# Reshaping a nanobody against a streptococcal universal stress protein

The target is a universal stress protein from Streptococcus.

Target sequence: MTQQKYENIMVAVDGSREAELAFEKGVNVALRNASRLTIAHVIDTRALQSVSTFDAEVYEDLQEEAQKLMTEYKEKAQKAGVKYVDVVIELGNPKTLLSTDIPDEHKVDLIMVGATGLNAFERLLVGSSSEYILRHAKVDLLVVRDKEKTF

Starting nanobody, numbered sequentially along the chain: QVQLVESGGGLVQAGDSLRLSCAASGRTSLLQGMAWFRQAPGKEREFVAAINLNNGSTYYADSVRGRFTISKDNAKNTVNLRMNSLKSEDTAIYYCAATLFFSSRTRPNEDRYFYWGQGTQVTVSS

The two are predicted to dock like this:
Amino acid sequence: MTQQKYENIMVAVDGSREAELAFEKGVNVALRNASRLTIAHVIDTRALQSVSTFDAEVYEDLQEEAQKLMTEYKEKAQKAGVKYVDVVIELGNPKTLLSTDIPDEHKVDLIMVGATGLNAFERLLVGSSSEYILRHAKVDLLVVRDKEKTF
Amino acid sequence: QVQLVESGGGLVQAGDSLRLSCAASGRTSLLQGMAWFRQAPGKEREFVAAINLNNGSTYYADSVRGRFTISKDNAKNTVNLRMNSLKSEDTAIYYCAATLFFSSRTRPNEDRYFYWGQGTQVTVSS
Repeated sequence: MTQQKYENIMVAVDGSREAELAFEKGVNVALRNASRLTIAHVIDTRALQSVSTFDAEVYEDLQEEAQKLMTEYKEKAQKAGVKYVDVVIELGNPKTLLSTDIPDEHKVDLIMVGATGLNAFERLLVGSSSEYILRHAKVDLLVVRDKEKTF
Repeated sequence: QVQLVESGGGLVQAGDSLRLSCAASGRTSLLQGMAWFRQAPGKEREFVAAINLNNGSTYYADSVRGRFTISKDNAKNTVNLRMNSLKSEDTAIYYCAATLFFSSRTRPNEDRYFYWGQGTQVTVSS
């Protein structure tokens, strides 16, 4: 079988356990493919209603917190042996940014995200952001699940 | 807080070159992008060029592509705009701007730039 080679893998992180698992798998996939790793974090502006674009202090604090988090991920990936690690911090709607904008801008050819939930009755198999990305992504997508939470 | 100071404006002839500089000071490590905008008399302010401060990628308005070059000097926290083949329609006040979040959706939108310089006049005589 012809093996698919990925050149730039994006992993979306948001602090959840499933995003952490996606990051760990993303590092391993990047190592096997000798690919670049793009670590993406989106600050969701839908929760920032009524915050003016002129309130720079709030956005400065958000950017500083995101930089601290993303530095930790970058260091972990570099210590694991990934040679080319990029960090992307963006502000906006995670669904559209992760499915199209960031992958297009950074020439990503694999998107990796954590599954964001199953309800107790298994009526929803994929979280709302992951479900949107699944329907709208133009490149290969890998959804990583926390098997301990499937029940 | 971030402060931006432009320099390098002036009066030149059509076809000449000019170099603008924007020095950033203060809490500059948080900046993700810097840009130049311009405003001609009686017109709205328009996007000229932008640079991603993390990876150095550059972006240009169609009216200046191929003639203007934006670049950064990390050691000096300075962004430059080299303007070649100037035309009379390039006459404007040029503003340096900086943002904390830099994406395709924010690059041309002046409302997404958090910090602005005072502007520097560029006048191109024909």

All structures and outcomes here are computed predictions, and none has been measured in a laboratory.

## The CDR3 rim and CDR1

What happens if S104P puts a rigid proline in the binder's CDR3, where S104 only grazes target E105? The substitution is predicted to be harmless, and the starting design remains the reference, the best design so far. P104 makes the same glancing contact. Elsewhere, binder S29 loses its backbone hydrogen bond to target Q67 and binder R107 loses its salt bridge to target E105, which suggests that neither link is essential.

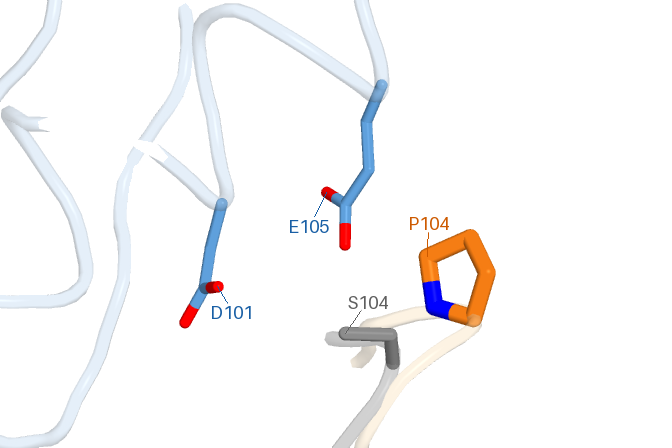
S104P is shown with target D101 and E105, with the old side chain in gray, the new one in orange and the target's residues in blue. In every panel, a dashed line is a polar contact in that particular model; the text follows the consensus of the predictions, so the two can differ.

In CDR1, binder S29 hydrogen bonds to target Q67 through its backbone, so what does changing the side chain with S29H do? Predicted affinity rises, and this variant becomes the reference. H29 keeps the backbone bond, while in CDR3 binder S104 gains a hydrogen bond to target E105 and binder R107 loses its salt bridge to that glutamate. The histidine adds no contact of its own, so the contacts do not clearly explain the gain.

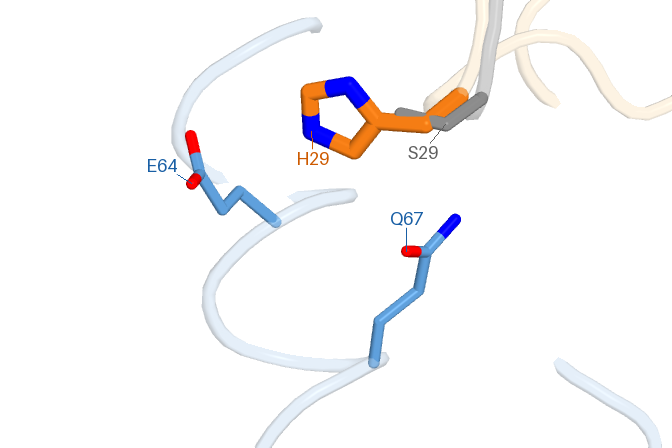
S29H is shown beside target E64 and Q67.

## Along the target's helices

Binder Y115 rests against target A56 and E60 and hydrogen bonds to E60. How does Y115S, which keeps a hydroxyl but removes the ring, compare? It comes out far behind the reference in the prediction. S115 makes no lasting contact with the target. Serine is probably too short to bring its hydroxyl to the glutamate, and it has no broad surface to lay against the helix.

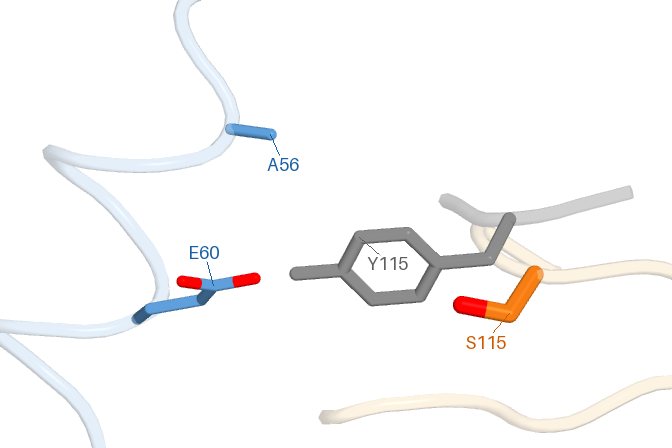
Y115S is shown with target A56 and E60.

Binder L100 lies against target Y59 and E60, with its backbone hydrogen bonded to target Q63. What follows from L100M, which brings a longer, more flexible hydrophobic side chain? Predicted affinity is about the same, and the reference keeps leucine. M100 preserves all of those contacts. Binder H29 gains contact and a hydrogen bond with target E64, binder F114 meets target A56, and binder Q32 leaves target Q63. Methionine seems able to adapt to the space that leucine fills.

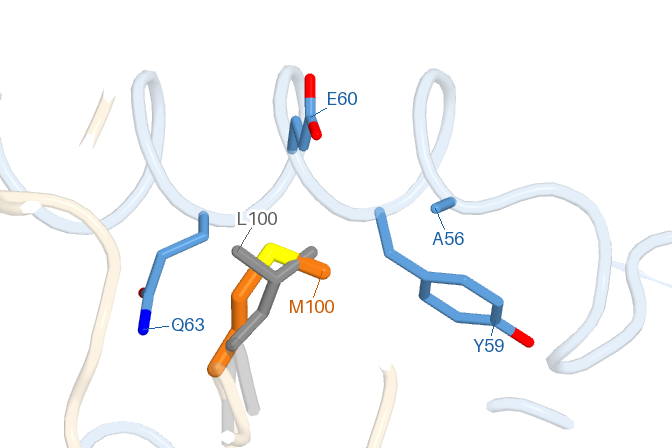
L100M is shown among target A56, Y59, E60 and Q63.

Binder R27 leans on target E60 and forms salt bridges with target E60, D61 and E64. How does the hydrophobic substitution R27I fare? The variant is expected to be a weaker binder than the reference. I27 still touches E60, but the salt bridges are gone. This acidic stretch of helix apparently rewards a long, positively charged side chain more than simple surface contact.

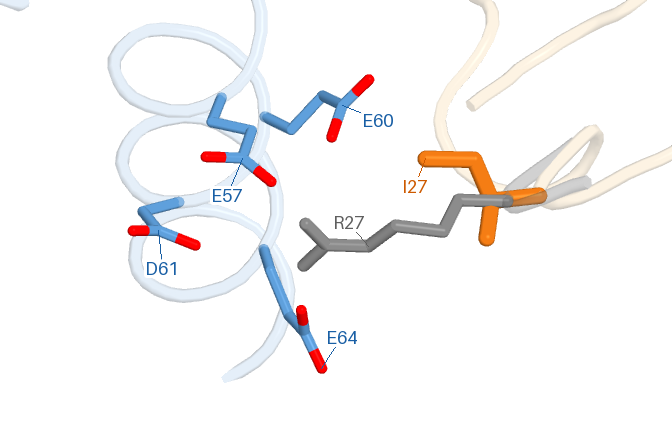
R27I is shown with target E57, E60, D61 and E64.

In the reference, binder S104 touches target E105 and hydrogen bonds to it. What does S104R do by placing a positive charge there? It comes out level in the prediction and is not carried forward. R104 only brushes target D104 and E105. Binder R107 regains its salt bridge to target E105, while binder R105 loses its close packing against target D101. These changes may offset one another, and they show that an arginine near acidic residues need not pair with them.

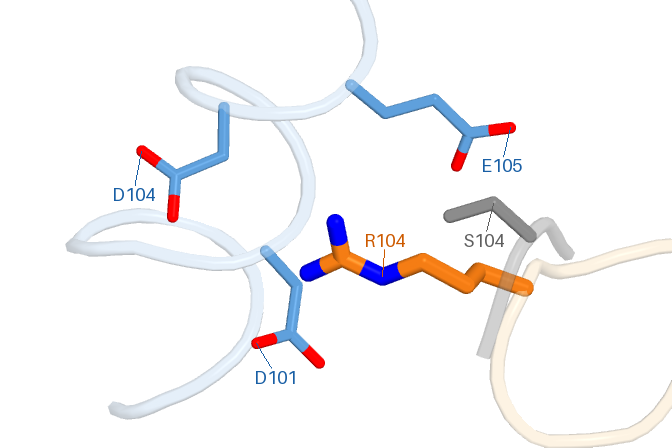
S104R is shown near target D101, D104 and E105.

What if L100I swaps the binder's leucine for its isomer, at the position that meets target Y59, E60 and Q63? Predicted affinity falls. I100 keeps the same packing partners and the backbone hydrogen bond to Q63, so the contacts do not explain the loss. Isoleucine branches right next to the backbone, unlike leucine and the tolerated methionine, and that shape may suit the loop less well.

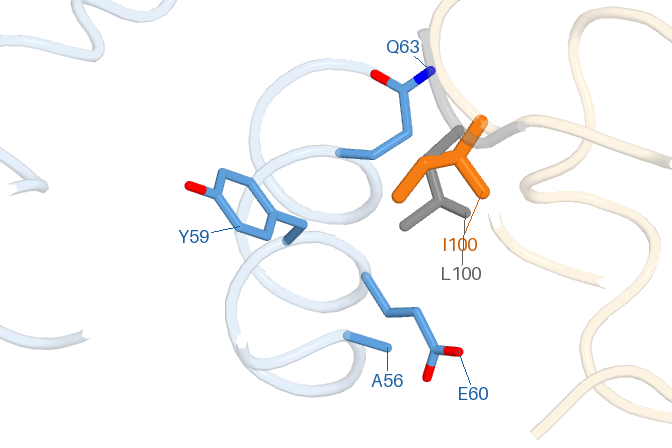
L100I is shown with target A56, Y59, E60 and Q63.

Y115N offers an amide in place of the binder's tyrosine, which covers target A56 and E60 and hydrogen bonds to E60. What is the result? The variant is far less likely to bind, by the model. N115 has no stable hold on the target, and binder S104 also loses its hydrogen bond to target E105. Asparagine and serine can both donate hydrogen bonds, so what they lack is probably the reach and flat surface of the ring.

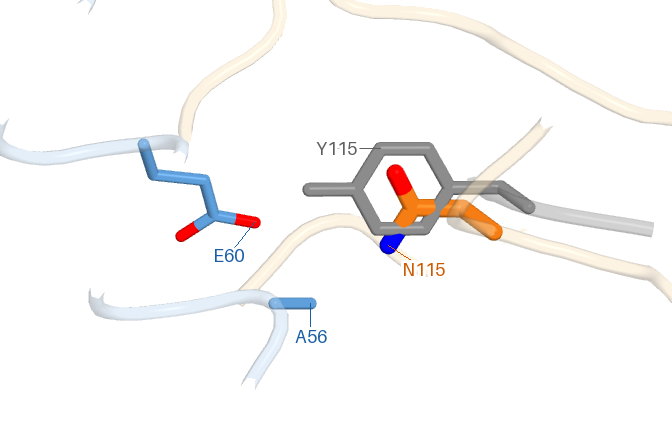
Y115N is shown beside target A56 and E60.

## CDR3 at the target's strands and the neighboring helix

Binder R112 hydrogen bonds to the backbone of target L91, in a strand. What comes of R112K, which keeps the charge but changes the group that carries it? The substitution is predicted to be harmless, and the reference stays as it is. K112 makes no persistent target contact, while binder H29 gains a hydrogen bond to target E64. The bond to L91 appears dispensable, or else the new bond makes up for it.

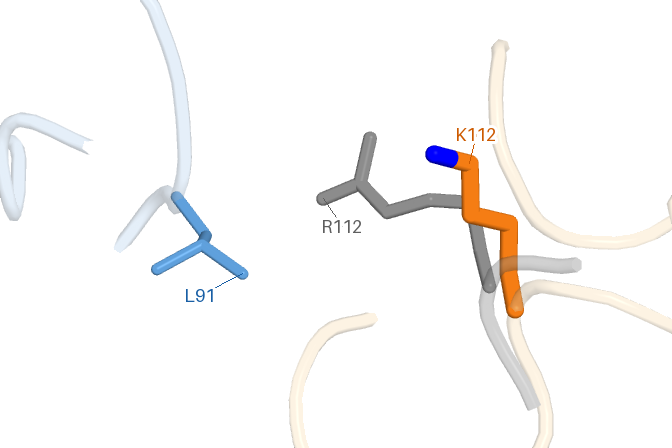
R112K is shown with target L91.

Binder F101 nestles among target I43, I89 and L91 from the strands and Y59 and Q63 from a helix. How does the larger ring of F101W fare in this mostly hydrophobic pocket? It comes out behind in the prediction. Yet W101 keeps those neighbors, reaches target E90 and hydrogen bonds to target Q63, and binder H29 gains contact and a hydrogen bond with target E64. The contacts alone do not account for the loss, though the bulkier ring may strain a pocket that fits phenylalanine.

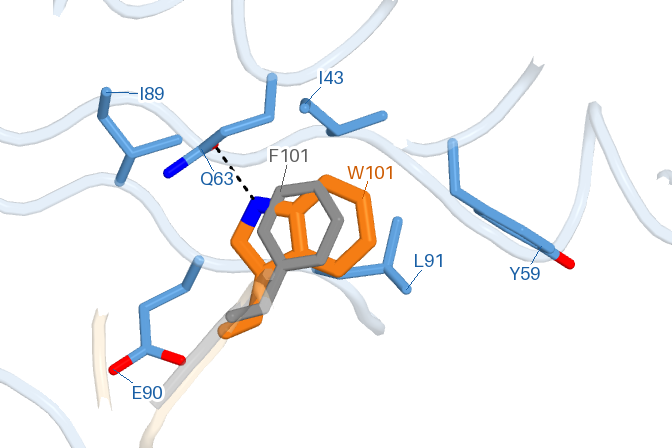
F101W is shown among target I43, Y59, Q63, I89, E90 and L91.

Binder S103 makes only a faint contact with target E90. What changes when S103R gives it length and a positive charge? Predicted affinity holds steady, so serine stays. R103 stretches across target E90, L97, D101 and E105 and forms a salt bridge with E105. Binder R112 gains a salt bridge to target E90, while binder R105 loses its packing against target D101. The cost of ordering a flexible, well-hydrated side chain may cancel what the new contacts offer.

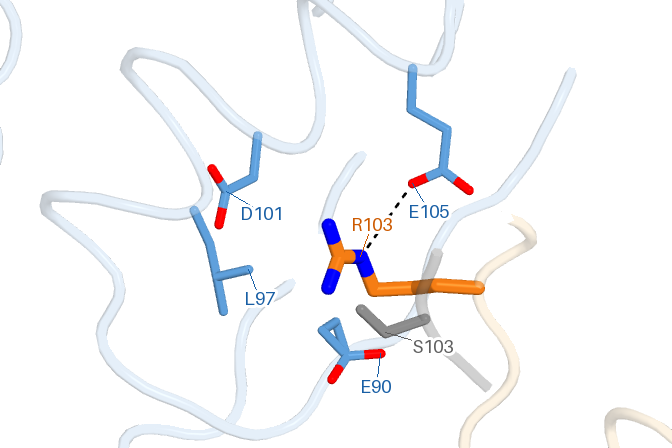
S103R is shown with target E90, L97, D101 and E105.

Binder R107 has no consistent contact with the target in the reference. What does trimming it with R107A do? The substitution is predicted to be helpful, and S29H/R107A becomes the reference. A107 does not engage the target either, but binder R105 gains salt bridges to target E90 and E105. One plausible reading is that removing a nearby bulky, positive side chain lets R105 settle among the acidic residues.

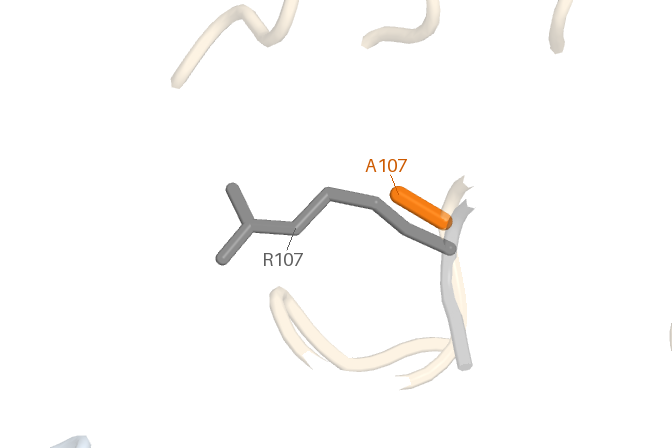
R107A is shown with no target residue close enough to be drawn.

In this new reference, binder S104 hydrogen bonds to target E105 through both backbone and side chain. How does S104R behave in this setting? It is again level in the prediction and is not kept. R104 retains the backbone bond, lies against E105 and forms a salt bridge with target D104. However, binder R105 loses its packing against target D101 and its salt bridge to target E105, and binder Y115 loses its packing against target E60. The new arginine seems to trade one set of interactions for another.

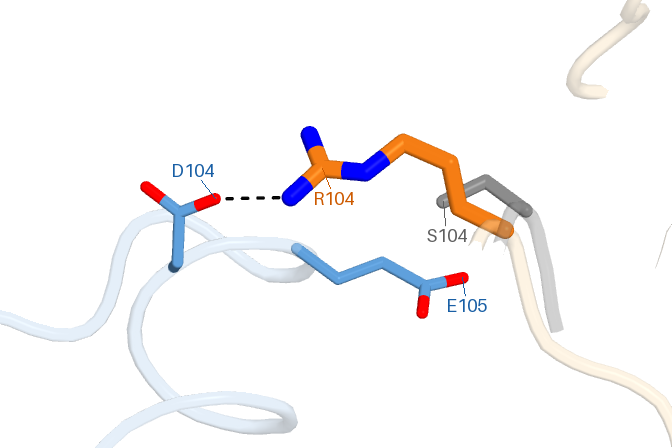
S104R is shown beside target D104 and E105.

Binder S103 now skims target E90 and E105. What is the effect of S103V, a small hydrophobic replacement? It is predicted to be harmful. V103 sits against target E90 and L97, and hydrogen bonds appear from binder H29 to target E64 and from binder N52 to target E105. But binder S104 loses its hydrogen bonds to target E105, and binder R105 loses its salt bridge to target E90. Since the larger arginine is tolerated here in the earlier reference, valine's branching or lack of polarity is a likelier cause than size.

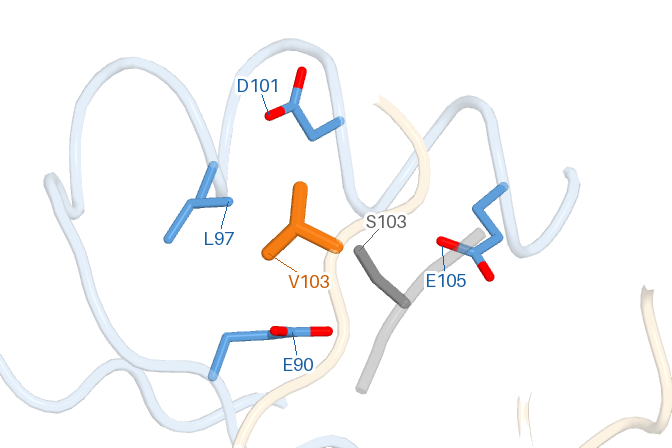
S103V is shown with target E90, L97, D101 and E105.

## Around and within the contact surface

Binder M34 belongs to CDR1 but has no regular contact with the target. Does the smaller, polar side chain of M34T make a difference? Predicted affinity is essentially unchanged, and the reference keeps methionine. T34 also stays clear of the target, which probably explains the lack of effect.

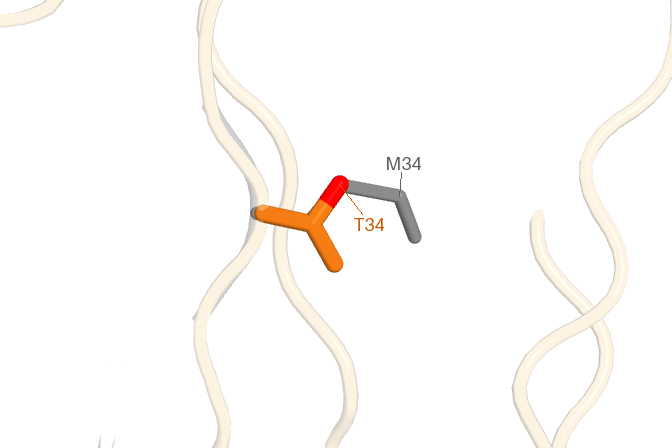
M34T is shown with no target residue near enough to appear.

Binder G56, in CDR2, also has no lasting target contact. What happens when G56D adds a negatively charged side chain? The variant is about as likely to bind as the reference, by the model, and is not adopted. D56 finds no partner on the target and presumably lies too far from the acidic patches to be repelled.

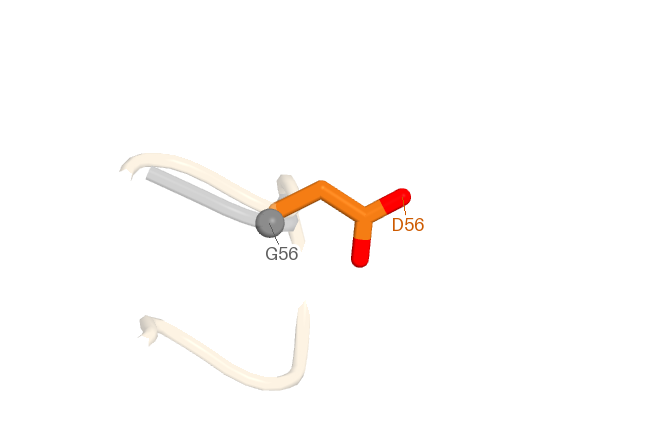
G56D is shown with no target residue within drawing range.

Binder L100 still rests on target Y59 and E60, with its backbone bonded to target Q63. What does L100K do by bringing a positive charge next to that glutamate? The variant is expected to be a much weaker binder. The model cannot place it on the target with confidence, so there are no new contacts to interpret. Given that methionine is tolerated, the likely problem is putting a charge in a closely packed, partly hydrophobic site.

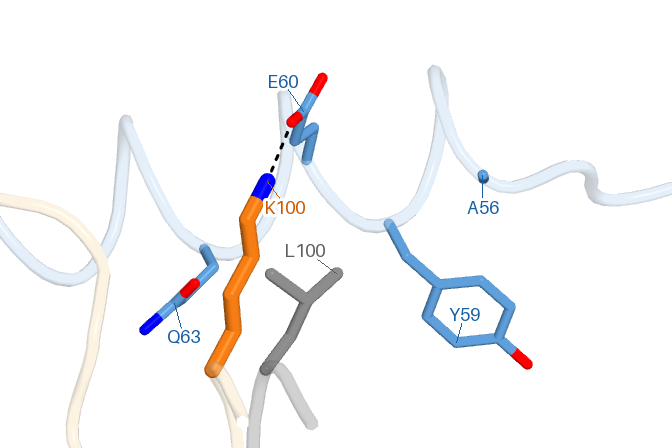
L100K is shown with target A56, Y59, E60 and Q63.

## The whole interface

The best design is S29H/R107A. It comes out far ahead of the starting nanobody in the prediction, although confidence in its modelled interface is only moderate.

Final sequence: QVQLVESGGGLVQAGDSLRLSCAASGRTHLLQGMAWFRQAPGKEREFVAAINLNNGSTYYADSVRGRFTISKDNAKNTVNLRMNSLKSEDTAIYYCAATLFFSSRTAPNEDRYFYWGQGTQVTVSS

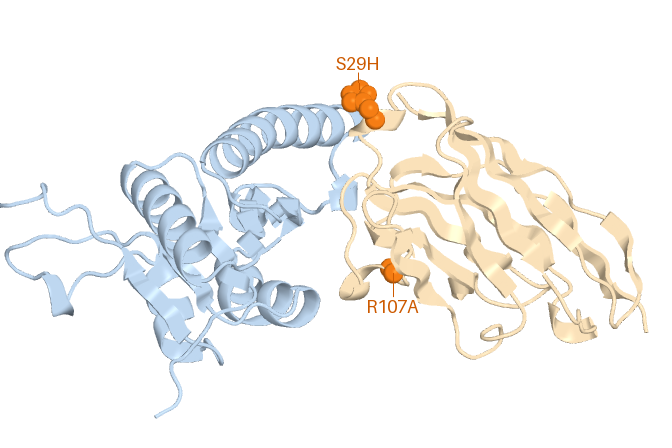
The final complex is shown with the target in pale blue, the binder in pale orange and the side chains that differ from the start as orange spheres.

The predictions favor a binder with a closely fitted hydrophobic center and positive charges on either side. At the center, binder position 101 prefers phenylalanine to tryptophan in the pocket formed by target I43, Y59, Q63, I89 and L91. Binder position 100 takes leucine or methionine against target Y59 and E60. Binder position 115 favors tyrosine, which both covers target A56 and E60 and hydrogen bonds to E60.

On one flank, binder position 27 favors arginine, paired with target E60, D61 and E64, and histidine is preferred to serine at binder position 29. On the other, binder R105 pairs with target E90, D101 and E105, an arrangement that appears with alanine at binder position 107. Binder L30, Q32 and F114 add packing along the helix that carries target Y59 and Q63, but like R105 they are never substituted, so their importance is inferred from contacts alone.

The predictions argue against short polar residues at binder position 115 and lysine at 100 most strongly, and also against isoleucine at 27 or 100, tryptophan at 101 and valine at 103. Extra arginine at binder position 103 or 104 brings no predicted gain. Even on this acidic surface, the predictions favor well-placed positive charges over simply adding more.